# A nanobody against a Rhodobacterales lipocalin

Our starting design is a nanobody that sits against a helix and the neighbouring strands and loops of a lipocalin/cytosolic fatty-acid binding domain-containing protein from Rhodobacterales. Every structure and binding effect we discuss is computed, not measured.

Here is the target: MLKRALLILPLLAACAAPPGPSLRDAAAPISSNAAFDAGRFADVWHVVATYGSEARCGPLAETWVVTGPRRYQVTGTGCGPNGARAFATEARVTGPGRIARTGLAGPEEFWVLWVDADYRIAVIGTPSGRFARVLSRSPGARGDLMQAARDVLRFNGYDPAGLIPI

And here is the starting binder: QVQLQESGGGLVQAGGSLRLSCAASAALSPGNSVGWYRQAPGKERAAAAAAVGSGSTLAADSVKGRFTISRDNAKNTVYLQMNSLKPEDTAVYYCAADRRGSGPLAYWGQGTQVTVSS

Co-folded model of the target and the binder:
Amino acid sequence: MLKRALLILPLLAACAAPPGPSLRDAAAPISSNAAFDAGRFADVWHVVATYGSEARCGPLAETWVVTGPRRYQVTGTGCGPNGARAFATEARVTGPGRIARTGLAGPEEFWVLWVDADYRIAVIGTPSGRFARVLSRSPGARGDLMQAARDVLRFNGYDPAGLIPI
Amino acid sequence: QVQLQESGGGLVQAGGSLRLSCAASAALSPGNSVGWYRQAPGKERAAAAAAVGSGSTLAADSVKGRFTISRDNAKNTVYLQMNSLKPEDTAVYYCAADRRGSGPLAYWGQGTQVTVSS
Repeated sequence: MLKRALLILPLLAACAAPPGPSLRDAAAPISSNAAFDAGRFADVWHVVATYGSEARCGPLAETWVVTGPRRYQVTGTGCGPNGARAFATEARVTGPGRIARTGLAGPEEFWVLWVDADYRIAVIGTPSGRFARVLSRSPGARGDLMQAARDVLRFNGYDPAGLIPI
Repeated sequence: QVQLQESGGGLVQAGGSLRLSCAASAALSPGNSVGWYRQAPGKERAAAAAAVGSGSTLAADSVKGRFTISRDNAKNTVYLQMNSLKPEDTAVYYCAADRRGSGPLAYWGQGTQVTVSS
């Protein structure tokens, strides 16, 4: 009848047609880091573990340069549909530990779920469950910090067994 | 192999406080994650607060600033201090721990009822 309403599945119940792929339990709560410090988060981050197809891109790194009180310019290498690609984006702080930016696969609600006290390692997730990443100041991370990162992911509804070191 | 036992639940008026305790039958490894999960009537069990390795703690947004988890390794006990309680906090509270870190939560207590009256 009205093809526009039916084409976008207006009558689809959530249990009948799932939203796009999710790496987390959509029913689980998710929380960002309320004590997030935007200045301390700046500078180089390596992606040392990730979920799903992002792992195929191998080593990834990005540099966060503060450009204003709630803004960064981010440059580096991300994982696109055709492999690792250079990218650049503005990142805007939208709340404590909550950042909006545009990745190679489109808009990202980039939530800092946790960062250790010395800002050496950070856990990134998103309410939709479309991605999760572990960031480190160096290309590797200590085993104890990686274990804490997996526990943070579990607390926020991700399956830590799905985390792939890169 | 580890048994967890909660205590300290009960009935409390809104705005009040409770402290839950979770006694473990044996010491947990330093890397074990331990936390409090709650199940409100008609809802799925959800994480409320956790103590993870390296001394960090986590809290769900709904309880952040009101609930504080702490760990006394000498007593093999984990605590949940619950302040400024609301009727929405009414639930069965479970203590849970992973076996060796980053795995499934292998150890669960029996639960303790917390009821917050308005």

We number each chain sequentially, without an antibody scheme. On the target's helix, D151 touches binder S33 and V52, while F155 meets binder A47, A50 and L58. Target R154 is held by binder S33, D98, G103 and L105. Further out, binder S56 hydrogen-bonds to target W114, and binder D61 forms a salt bridge with target R98.

Each round modifies the best design so far, which we call the template.

## G31F

We begin in CDR1 with G31F, and predicted binding is greatly improved. The glycine only grazes target Q147, and the phenylalanine has no lasting target contact, but neighbouring binder N32 now packs on Q147. The benefit may be indirect, with a less flexible residue settling the loop. F31 joins the template.

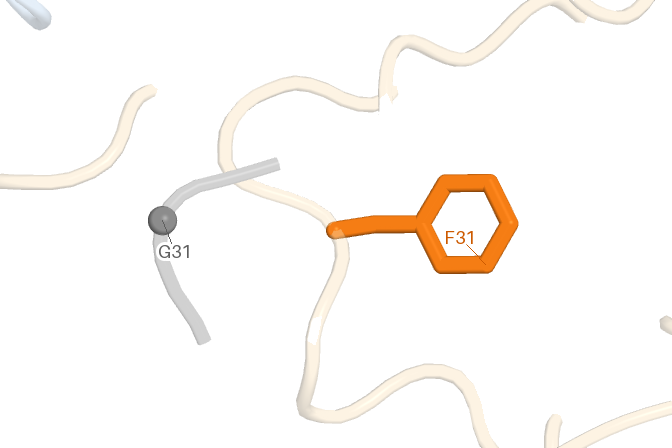
G31F, with the old binder laid onto the new pose, the old side chain gray and the new orange; target residues, blue in these close-ups, are too distant to appear. Here and below, any dashes link polar atoms that lie close in one sampled model; the description keeps to bonds found in a majority of the models.

## S33D/G101T

Pairing S33D in CDR1 with G101T in CDR3 sharply reduces predicted binding. The template's S33 packs on target D151, and its G101 skims the helix, but this variant cannot be placed reliably. Aspartate beside D151 could be repelled, and threonine could strain the loop; we cannot separate the two.

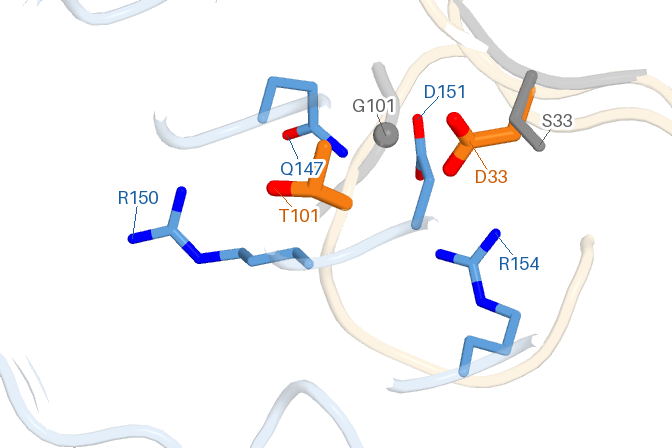
S33D/G101T laid onto the template's pose, with target Q147, R150, D151 and R154.

## S33M

With S33M alone, predicted binding again falls a long way. Methionine packs on target D151 as serine does, and binder V52 even gains contact with target A148. Perhaps this spot beside a charged residue needs something small and polar. We keep serine.

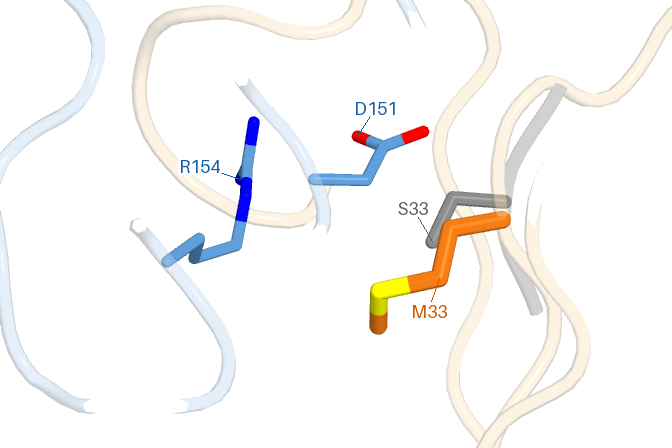
S33M beside target D151 and R154.

## D98S

D98S, in CDR3, reduces predicted binding. Aspartate forms a salt bridge with target R154, whereas serine hardly reaches it. Binder N32 gains a hydrogen bond to target D151, but that apparently cannot replace the charge pair, so D98 stays.

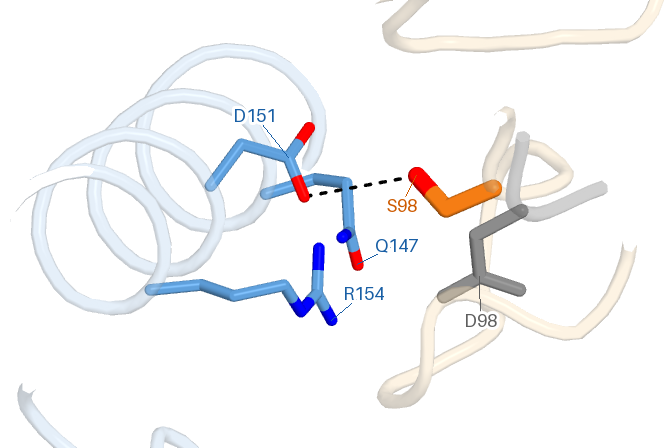
D98S with target Q147, D151 and R154.

## G101Y

Next comes G101Y, and predicted binding is reduced. Glycine brushes target Q147, R150, D151 and R154, while tyrosine packs on Q147. Firmer contact does not pay here, possibly because the loop needs glycine's backbone freedom.

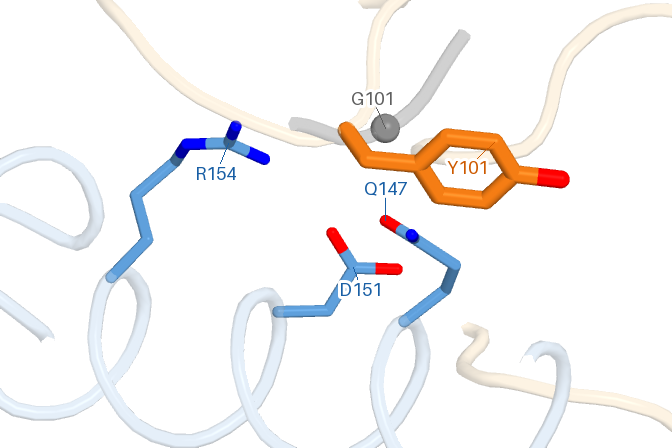
G101Y near target Q147, D151 and R154.

## S56I/G103D

For S56I in CDR2 together with G103D in CDR3, predicted binding is heavily reduced. In the template, S56 packs on and hydrogen-bonds to target W114, and the G103 backbone bonds to target R154. The variant has no trustworthy pose. Isoleucine lacks serine's hydroxyl and aspartate may disturb the loop, so either could be responsible.

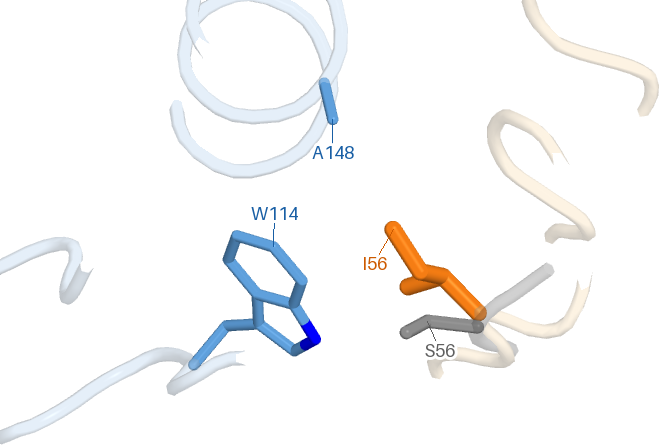
S56I with target W114 and A148.

## L58Y

L58Y, in CDR2, brings a large reduction in predicted binding. Leucine nestles against target W114, V152 and F155, a hydrophobic patch spanning strand and helix. With tyrosine, the binder's position becomes uncertain, which suggests that the larger, hydroxyl-bearing ring does not fit.

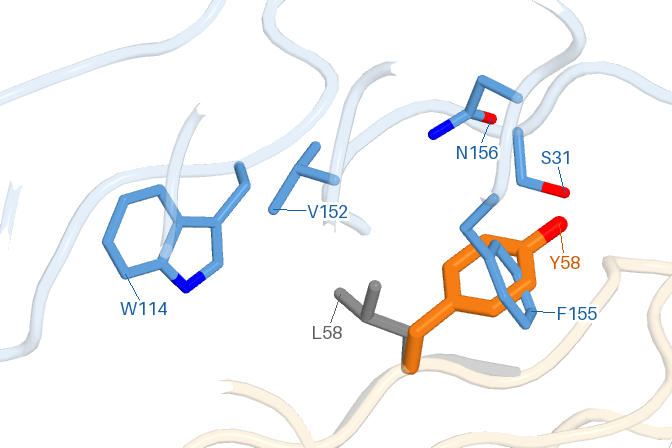
L58Y laid onto the template's pose, among target S31, W114, V152, F155 and N156.

## N32D

Back in CDR1, N32D reduces predicted binding. Asparagine packs on target Q147, but aspartate keeps no steady contact, although the backbone of binder A59 gains a hydrogen bond to target S31. The two side chains are alike in size, so negative charge near target D151 is a plausible culprit.

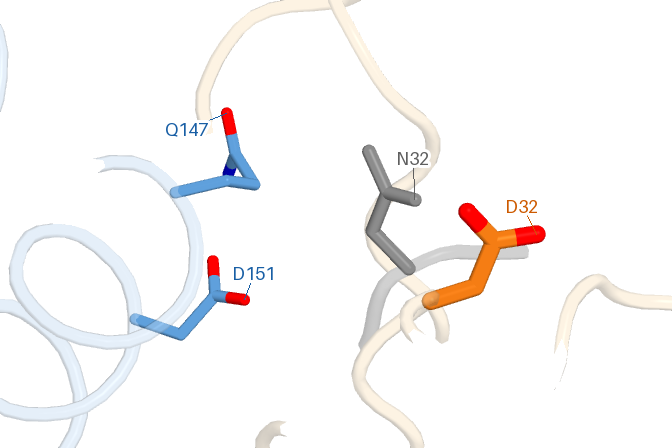
N32D near target Q147 and D151.

## A50W

When we make A50W in CDR2, predicted binding drops steeply. Alanine lies directly against target F155, and the tryptophan variant finds no convincing pose. There is probably too little room for such a bulky ring.

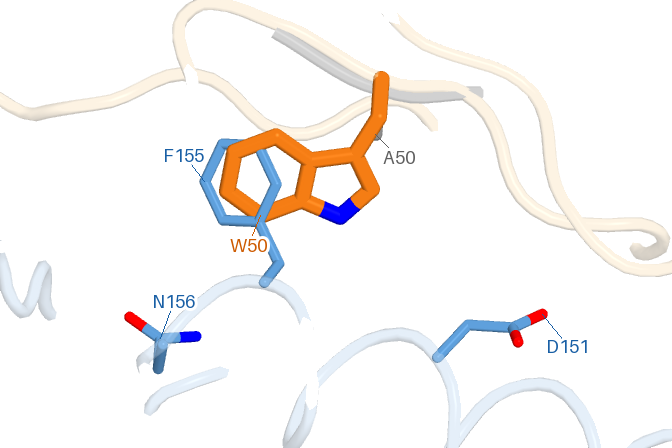
A50W laid onto the template's pose, with target D151, F155 and N156.

## G103S/A106E

Two CDR3 substitutions, G103S/A106E, improve predicted binding. Position 103 gives up its backbone hydrogen bond to target R154 and only lightly touches R154, D159 and P160, but the backbone of binder S102 takes over that bond. Neither alanine nor glutamate at 106 holds a target contact. Elsewhere, target S31 gains a hydrogen bond from binder K64 and loses a backbone one with binder D61. We cannot credit either substitution alone, and both enter the template.

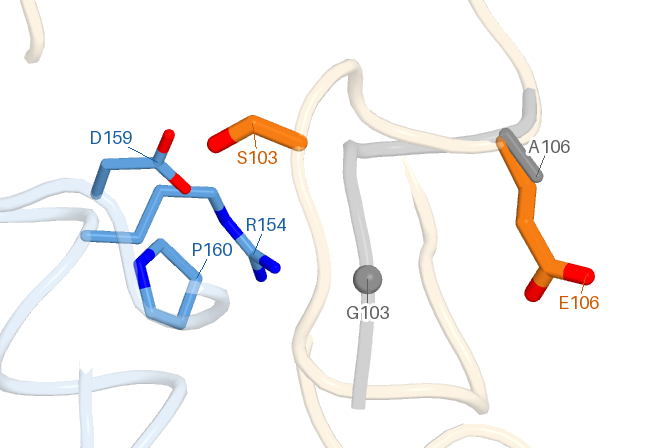
G103S/A106E, with the old binder laid onto the new pose, near target R154, D159 and P160.

## S56T/G101E

Predicted binding with S56T/G101E is much reduced. Threonine preserves serine's contacts with target W114, and glutamate adds a salt bridge to target R150, which glycine only skims. Binder S103 gains a hydrogen bond to target D159, and binder D61 regains its backbone bond to target S31. Meanwhile, hydrogen bonds from binder K64 to target S31 and from the binder R100 backbone to target Q147 disappear. These contacts do not explain so large a drop. Losing G101 may matter again, but T56 is not cleared.

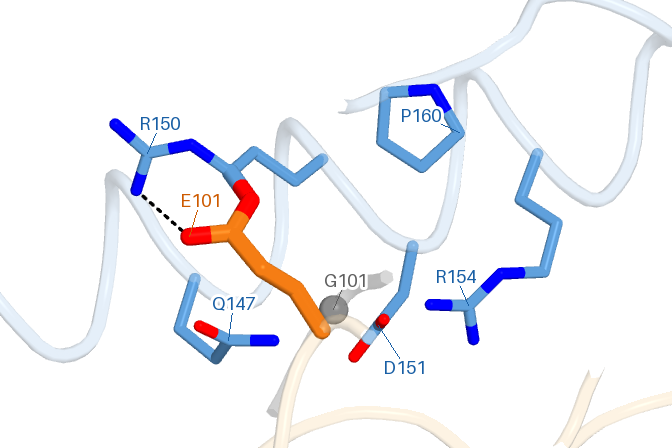
G101E with target Q147, R150, D151, R154 and P160.

## V52I

V52I, in CDR2, leaves predicted binding essentially unchanged. Both side chains pack on target D151, so the extra carbon seems tolerated. The same binder K64 and R100 hydrogen bonds vanish as in the previous round, suggesting that they are not decisive. The template keeps valine.

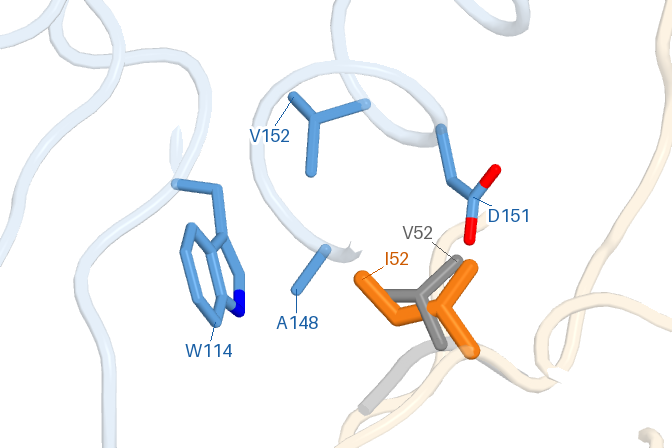
V52I among target W114, A148, D151 and V152.

## R99Y

With R99Y in CDR3, predicted binding is strongly reduced. Arginine only just reaches target Q147, and tyrosine makes no stable contact. Binder F31 now packs on target D144, while binder N32 and R100 both let go of Q147. Arginine may therefore help organize CDR1 and CDR3.

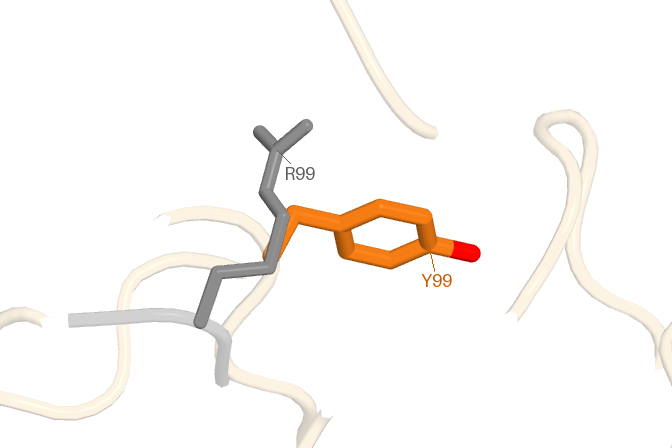
R99Y, with no target residue near enough to be drawn.

## L105V

Shortening a CDR3 side chain with L105V leaves predicted binding about where it was. Valine, like leucine, packs on target R154, presumably along its hydrocarbon stem. The template does not change.

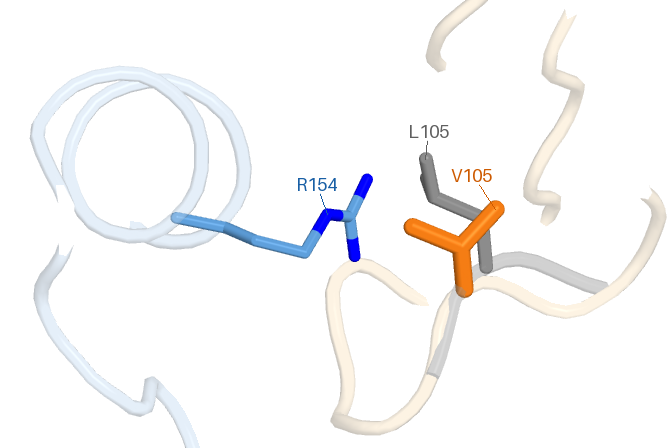
L105V against target R154.

## L105M

At the same position, L105M improves predicted binding. Methionine also packs on target R154, and binder S103 now joins it, though the binder R100 backbone bond to target Q147 is lost. An unbranched, flexible chain may fit around the arginine better than leucine or valine. M105 enters the template.

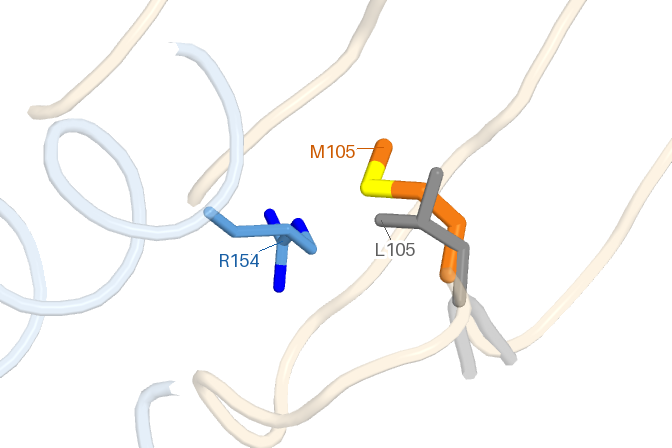
L105M against target R154.

## What this target wants

Our best design carries G31F/G103S/L105M/A106E. Its interface is confidently modelled, and its predicted binding is greatly improved over the start.

Here is its sequence: QVQLQESGGGLVQAGGSLRLSCAASAALSPFNSVGWYRQAPGKERAAAAAAVGSGSTLAADSVKGRFTISRDNAKNTVYLQMNSLKPEDTAVYYCAADRRGSSPMEYWGQGTQVTVSS

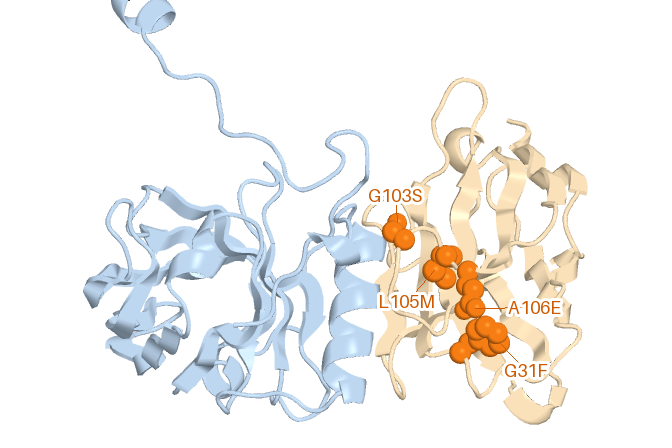
The final complex, with the target pale blue, the binder pale orange and the changed side chains as orange spheres.

The predictions favor surrounding target R154 with an acidic partner at binder 98, hydrogen bonds from binder S33 and the S102 backbone, and packing from binder S103 and a flexible, hydrophobic M105. At target F155 and its hydrophobic neighbours, they favor a small residue at binder 50 and leucine at 58. Beside target D151, serine suits binder 33, and valine or isoleucine suits 52.

Around the edges, the favored design keeps binder S56 on target W114, binder D61 paired with target R98, and neutral binder N32 and the R99 backbone on target Q147. Binder F31 appears to help without a steady contact of its own.

The predictions argue against large rings at binder 50 and 58, methionine at 33, negative charge at 32, and replacing D98 or R99. Every variant lacking G101 also has reduced predicted binding, even when it gains a salt bridge, so loop shape may matter as much here as added contacts.